# Nanobody variants against a Trachymyrmex protein

Our target was the 52 kDa repressor of the inhibitor of the protein kinase, from Trachymyrmex.

Target sequence: MSKGGFSCVMCKNISGRNAGIKFFRFPKDPEMSKLWLKSCNRMIDRTTEELYKNYRICSDHFNENMYLNDLKTRLLPAAIPNAT

Starting nanobody: EVQLLESGGGLVQPGGSLRLSCAASGFTFDPFFLSWVRQAPGKGPEWVSGIFIRSGTTYYADSVKGRFTISRDNSKNTLYLQMNSLRAEDTAVYYCAKYIPVNRRLYVAYRGQGTLVTVSS

Folding the sequences together gives this model.
Amino acid sequence: MSKGGFSCVMCKNISGRNAGIKFFRFPKDPEMSKLWLKSCNRMIDRTTEELYKNYRICSDHFNENMYLNDLKTRLLPAAIPNAT
Amino acid sequence: EVQLLESGGGLVQPGGSLRLSCAASGFTFDPFFLSWVRQAPGKGPEWVSGIFIRSGTTYYADSVKGRFTISRDNSKNTLYLQMNSLRAEDTAVYYCAKYIPVNRRLYVAYRGQGTLVTVSS
Repeated sequence: MSKGGFSCVMCKNISGRNAGIKFFRFPKDPEMSKLWLKSCNRMIDRTTEELYKNYRICSDHFNENMYLNDLKTRLLPAAIPNAT
Repeated sequence: EVQLLESGGGLVQPGGSLRLSCAASGFTFDPFFLSWVRQAPGKGPEWVSGIFIRSGTTYYADSVKGRFTISRDNSKNTLYLQMNSLRAEDTAVYYCAKYIPVNRRLYVAYRGQGTLVTVSS
């Protein structure tokens, strides 16, 4: 595999390069998945299931108030990434 | 003006139950995601549970899974938290909070004054 980790849909960050950057899957919920897609500002013609399986957005795109913990390892279920 | 009013707190023995209510008033109620957040004495706020209003999908913090149930009654603009099998560590002031998406951002807009739950022998 050319990838040993994950890349962020919204920027050039790749898992394993920078300590402290976390990567989050797209939500399984279709309505939430659509909101994440709107924030990406790009056309990704994939199902909600494919997005959940294959696509991630890194912690740089979420405000501090969207996390459940201080370590930023868990998002609120309603978290939405900031538009670029 | 938006107001959120929590009620239903009180003193209860360990293993007991309480049902909290959060009534919304002052505007057309149009929340995206509603939550219960609690704050124990001397500690920071802890998110407890949330519900997406449109889908009805519910979420719980690990500390309360299986014991607490969030629900709502849209006809009454009221959010509920059924708390069963209460423990001393559940003692806290409980607040409801409203989350609203604006321009693809999520804002925590409002919470009320809270309702005190005390779990003690």

No experiments stand behind these structures or binding outcomes; all are computed predictions.

## 1. Positions 105 and 106

We began with Arg105 to Ser and Leu106 to Glu in the binder's CDR3, numbering sequentially along the chain. All told, this variant was predicted to bind more weakly than the starting design. Arg105 had only grazed the target's Asn63 and Asn82, but Leu106 had rested on its Ala78, where a carboxylate probably fitted poorly. No reliable pose emerged, so the start remained the template, meaning the best design so far.

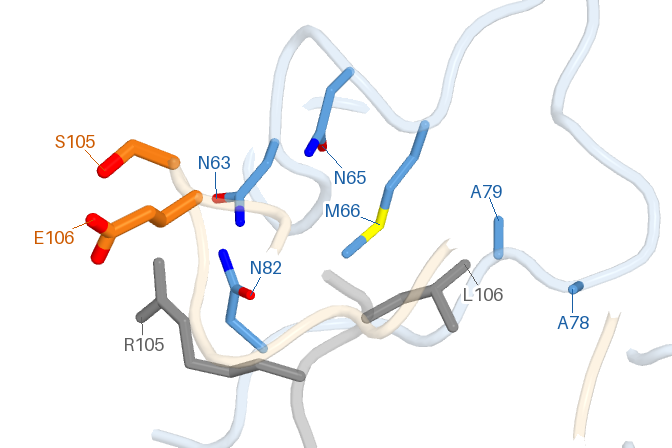
Arg105 to Ser and Leu106 to Glu overlaid on the template's pose, with old side chains gray, new ones orange and target residues, including Asn63, Ala78 and Asn82, blue. Only one of the repeated predictions is pictured each time, with dashes for its possible hydrogen bonds; a bond that most other predictions lack is treated as absent in the text.

## 2. Positions 52 and 59

Following Phe52 to Tyr and Tyr59 to Lys in CDR2, predicted binding was reduced. Phe52 had covered the target's Met32, Pro77 and Ala78, and Tyr59 had also leaned on that proline. The variant could not be placed with confidence, perhaps because both substitutions brought more polarity to a nonpolar patch.

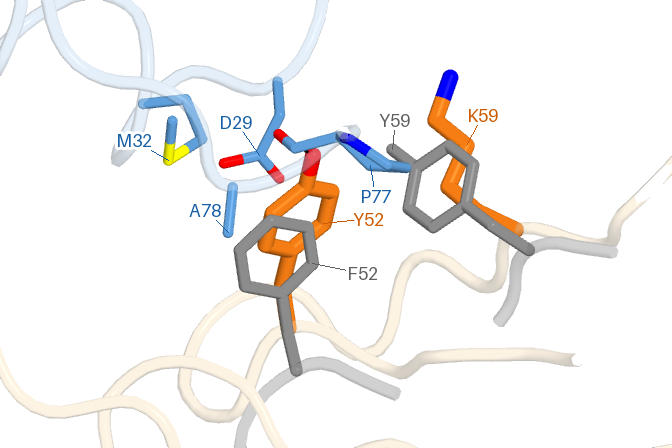
Phe52 to Tyr and Tyr59 to Lys beside target Met32, Pro77 and Ala78.

## 3. Positions 52 and 106

In our computational screen, Phe52 to Pro with Leu106 to Lys was predicted to weaken binding. Both original side chains had touched the target's Ala78, and their replacements had no dependable placement. Proline may have distorted CDR2, while lysine put a charge where leucine had offered hydrocarbon.

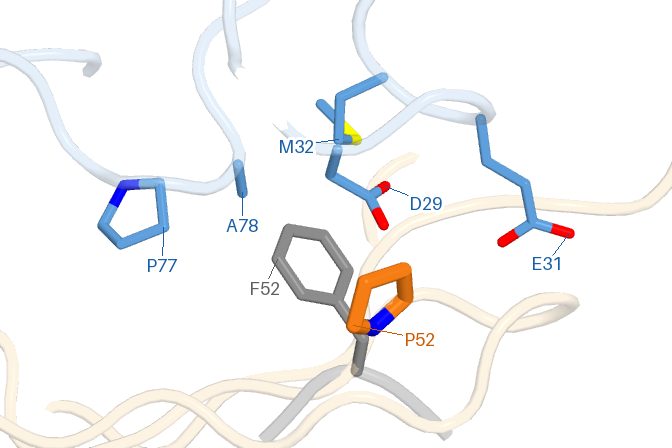
Phe52 to Pro near target Met32, Pro77 and Ala78.

## 4. Positions 59 and 106

With Tyr59 to Leu and Leu106 to Val, the variant's computed affinity decreased. Its pose was uncertain, but the smaller side chains may have fallen short of the target's Pro77 and Ala78, respectively. Being hydrophobic was apparently not enough.

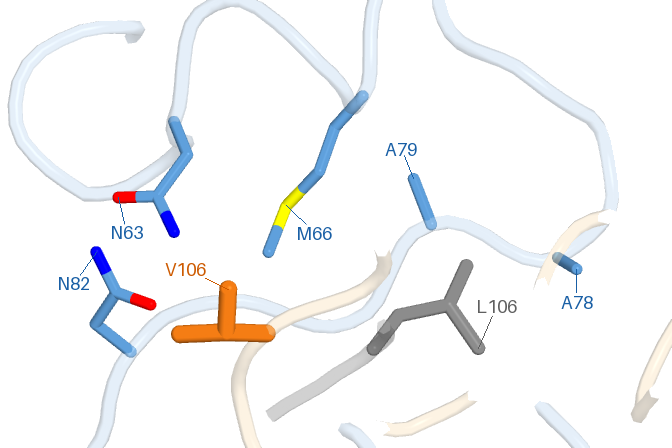
Leu106 to Val near target Met66, Ala78 and Ala79.

## 5. Positions 101 and 108

Applied to this binder, Pro101 to Leu and Val108 to Leu were predicted to be beneficial. In CDR3, Pro101 had only brushed the target's Ile80, and Val108 had lacked a steady partner. Now Leu101 settled against Ile80, Leu108 reached target Asn65, and Arg105 gained a hydrogen bond to target Asn82. Longer side chains plausibly filled spare room, although neither substitution was tested alone. This variant became the template.

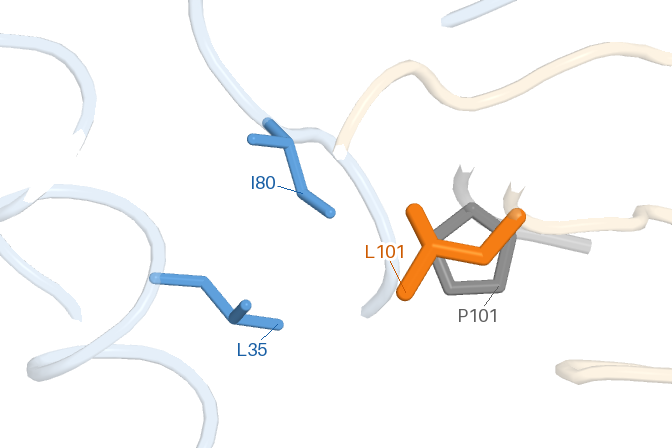
Pro101 to Leu beside target Leu35 and Ile80.

## 6. Positions 33 and 99

With Phe33 to Tyr and Tyr99 to Ile introduced, binding was expected to weaken greatly against the new template. Phe33 in CDR1 had lain against the target's Pro77 and Ala78, and Tyr99 in CDR3 against its Leu76. No convincing complex formed in the model; burying a hydroxyl or losing a broad ring could each have been costly.

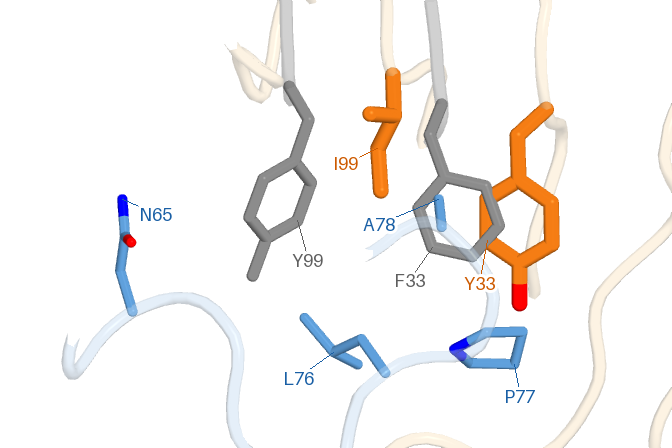
Phe33 to Tyr and Tyr99 to Ile near target Leu76, Pro77 and Ala78.

## 7. Positions 32 and 99

Overall, the variant carrying Phe32 to Glu and Tyr99 to Val was modelled as binding far more weakly. It gave up one ring on the target's Met32 and Ala78 and another on its Leu76. The pose was unresolved, but an acid and a short branch seemed poor substitutes on these greasy surfaces.

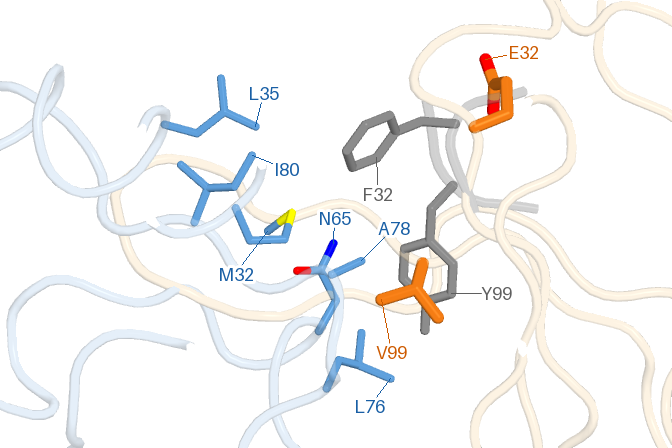
Phe32 to Glu and Tyr99 to Val overlaid on the template's pose, near target Met32, Leu76 and Ala78.

## 8. Positions 99 and 106

After Tyr99 to Met and Leu106 to Gln, predicted binding was sharply reduced. Tyr99 had pressed on target Leu76, whereas Met99 merely skimmed target Ala78. Gln106 kept neither of leucine's contacts with target Met66 and Ala78. The binder shifted, separating its Phe32, Arg104 and Arg105 from the target's Ala78, Lys38 and Asn82, respectively. The original pair had probably helped hold the whole interface in register.

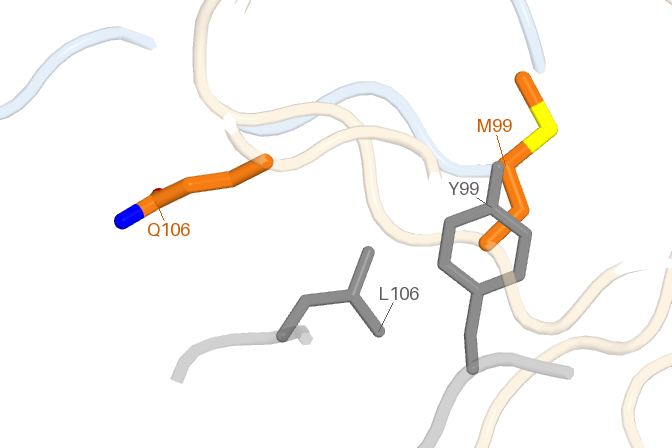
Tyr99 to Met and Leu106 to Gln, with the template laid onto the new pose and no target residue close enough to draw.

## 9. Positions 52 and 108

Our screen predicted that Phe52 to Val with Leu108 to His would weaken binding. Val52 kept the target's Met32 but lost its Pro77 and Ala78; His108 left target Asn65, and Phe32 also left Ala78. In exchange, the binder's Ser55 and Thr57 hydrogen-bonded to target Asp29, and Arg54 lay against target Glu31. Those gains apparently did not repay the lost packing.

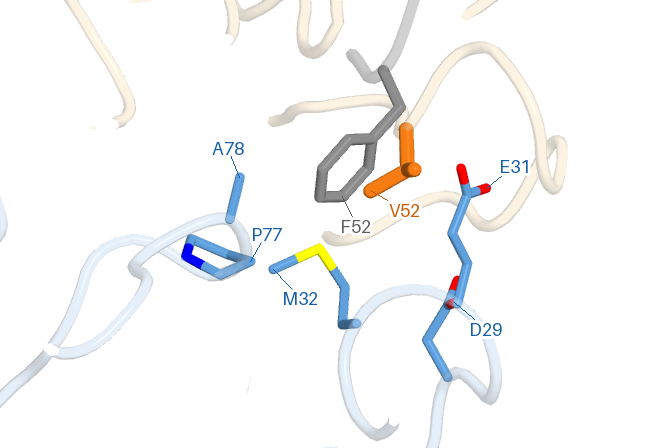
Phe52 to Val among target Asp29, Met32, Pro77 and Ala78.

## 10. Positions 101 and 108

For Leu101 to Ile with Leu108 to His, modelled affinity decreased. Ile101 still met the target's Ile80, while His108 scarcely reached its Asn65. That looser contact was a plausible cause, though isoleucine's different branching could also have mattered.

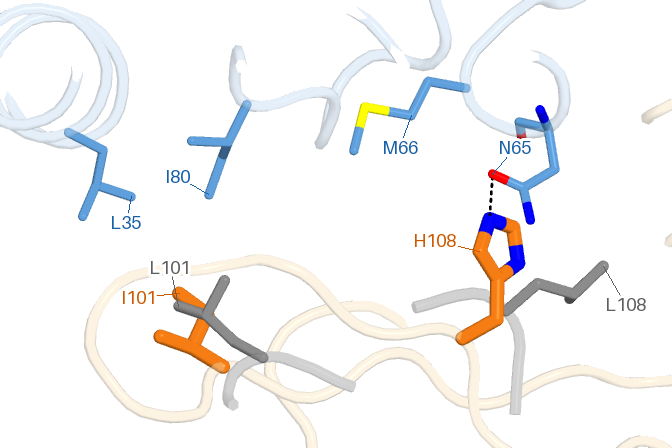
Leu101 to Ile and Leu108 to His near target Ile80 and Asn65.

## 11. Positions 32 and 33

In this binder, Phe32 to Val and Phe33 to Val were predicted to be highly detrimental. The neighbouring CDR1 rings had together spanned the target's Met32, Pro77 and Ala78. Two valines presumably could not cover that much surface, and the variant found no trustworthy pose.

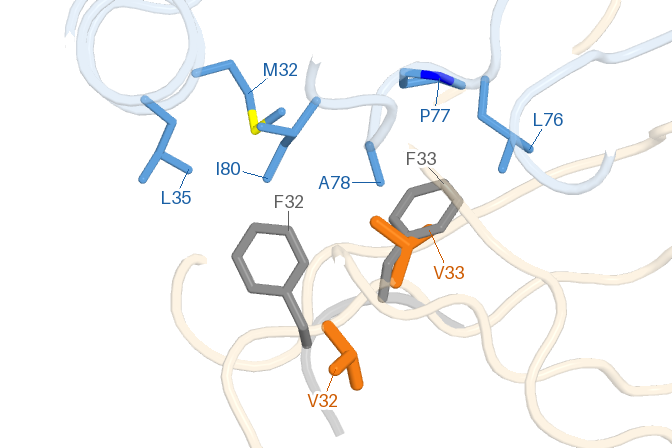
Phe32 to Val and Phe33 to Val overlaid on the template's pose, beside target Met32, Pro77 and Ala78.

## 12. Positions 32 and 33 again

When Phe32 to Trp and Phe33 to Thr were introduced, binding was expected to weaken severely. Placement on the same target patch was again uncertain. A larger ring at 32 evidently did not make up for a small polar residue at 33, and may itself have crowded the site.

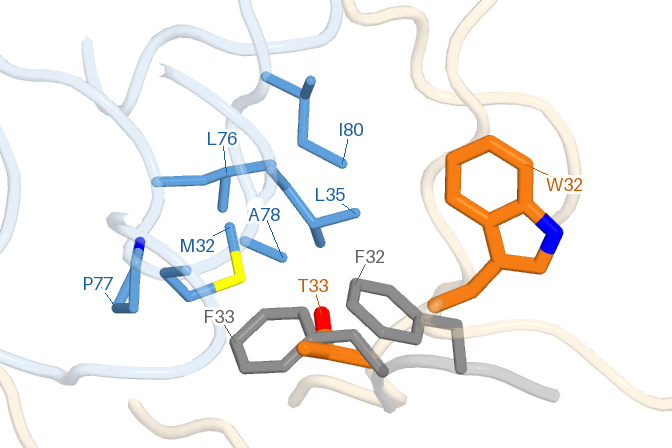
Phe32 to Trp and Phe33 to Thr overlaid on the template's pose, near target Met32, Leu35, Pro77 and Ala78.

## 13. Positions 52 and 99

Taken together, Phe52 to Ser and Tyr99 to Phe gave a variant predicted to bind much more weakly. Serine offered little to the target's Met32, Pro77 and Ala78, while Phe99 retained the ring that had met its Leu76. That made serine the likelier cause, but without a credible pose or a separate test, the missing tyrosine hydroxyl could not be dismissed.

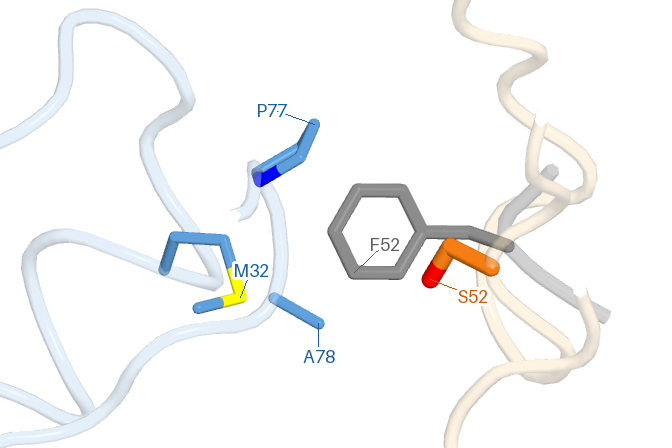
Phe52 to Ser beside target Met32, Pro77 and Ala78.

## 14. Positions 52 and 104

Following Phe52 to Ile and Arg104 to Gln, predicted binding was enhanced. Ile52 gave up the target's Pro77 but held its Met32 and Ala78 and added Asp29. As in the valine variant, Ser55 and Thr57 hydrogen-bonded to target Asp29, Arg54 met target Glu31, and Phe32 left Ala78.

In CDR3, Gln104 preserved arginine's contact with target Lys38 and added hydrogen bonds to the target's Ser39 and Leu35 backbone. A neutral amide plausibly suited this lysine-bearing helix better than another positive charge, though the credit belonged to the pair. This variant became the template.

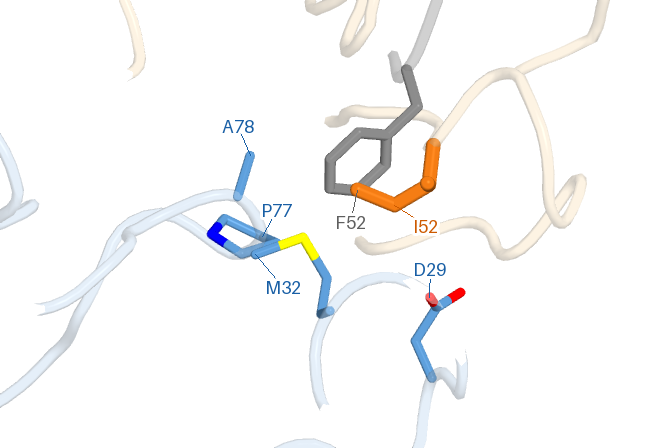
Phe52 to Ile among target Asp29, Met32, Pro77 and Ala78.

## 15. Positions 33 and 54

In the screen, Phe33 to Leu with Arg54 to Lys was predicted to weaken binding substantially. In the new template, Phe33 had spanned the target's Leu76, Pro77 and Ala78; Leu33 only grazed Ala78. Lys54 kept arginine's contact with target Glu31, so the lost ring seemed more important. Elsewhere, Tyr99 left target Leu76, Leu106 traded target Met66 for Ile80, and Thr57 gained packing against target Asp29.

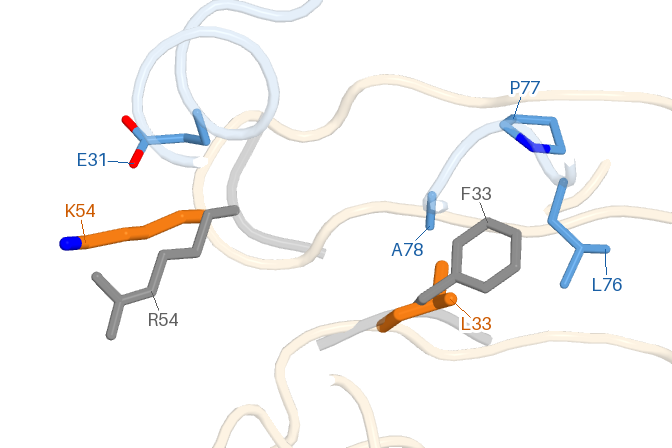
Phe33 to Leu and Arg54 to Lys near target Glu31, Leu76, Pro77 and Ala78.

## 16. Positions 32 and 59

With Phe32 to Tyr and Tyr59 to Glu, computed affinity fell steeply. Tyr32 kept the target's Met32 and Leu35 and added Ala78, Glu59 still touched target Pro77, and Leu101 regained target Ile80. However, Phe33 lost target Leu76 and Arg54 lost target Glu31. These contacts hardly explained so large a drop; one possibility was the cost of holding a carboxylate against proline.

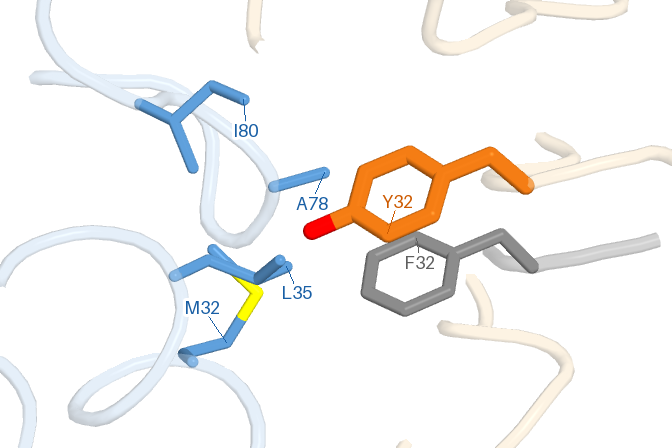
Phe32 to Tyr beside target Met32, Leu35, Ala78 and Ile80.

## 17. Positions 57 and 99

Applied to the template, Thr57 to Asn and Tyr99 to Met were predicted to be detrimental. Asn57 made only glancing contact with the target's Asp29, and the hydrogen bonds from both 55 and 57 disappeared. Met99 still lay on target Leu76, Phe32 gained target Ala78 and Ile80, and Leu101 also reached Ile80. The extra packing apparently could not offset losing those bonds, the tyrosine ring, or both.

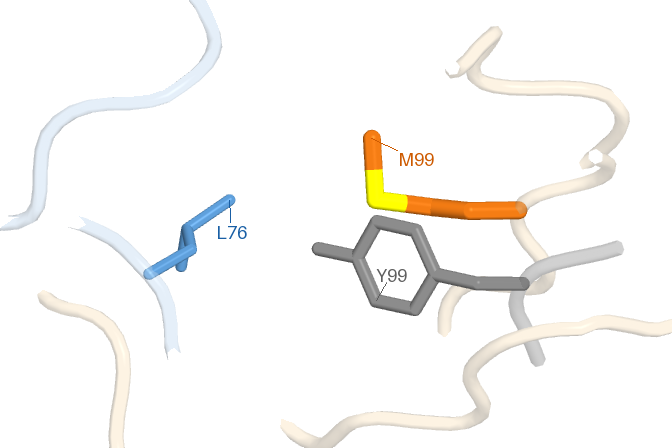
Tyr99 to Met beside target Leu76.

## What the predictions favored

The best design was variant 14, carrying Phe52 to Ile, Pro101 to Leu, Arg104 to Gln and Val108 to Leu. It was predicted to bind far better than the start, with moderate confidence in its interface.

Final sequence: EVQLLESGGGLVQPGGSLRLSCAASGFTFDPFFLSWVRQAPGKGPEWVSGIIIRSGTTYYADSVKGRFTISRDNSKNTLYLQMNSLRAEDTAVYYCAKYILVNQRLYLAYRGQGTLVTVSS

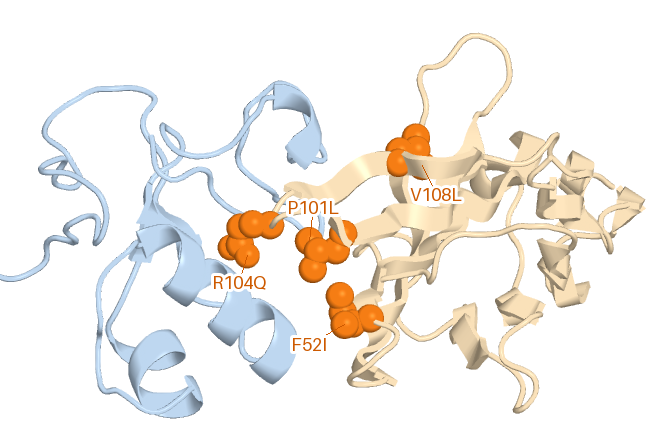
The whole final complex, with the target pale blue, the binder pale orange and side chains differing from the start as orange spheres.

The predictions favored broad nonpolar cover of the target's Leu76, Pro77 and Ala78 loop, supplied by the binder's aromatic Phe33, Trp47, Tyr59 and Tyr99 and aliphatic Ile52 and Leu106. Binder Phe32 and Leu101 extended that cover onto the target helix bearing Met32 and Leu35. Leu108 was retained too, although it had no steady contact in the final model.

Around this core, they favored matched polar groups: Ser55 and Thr57 hydroxyls for target Asp29, the Gln104 amide for target Ser39 and the Leu35 backbone, and framework Asp62, never varied, in a salt bridge with target Arg74.

They disfavored variants that removed rings at binder positions 32, 33, 59 or 99, put charges at 32, 59 or 106, or made 52 smaller than isoleucine. Because every substitution came with a partner, these preferences for individual positions remained inferences.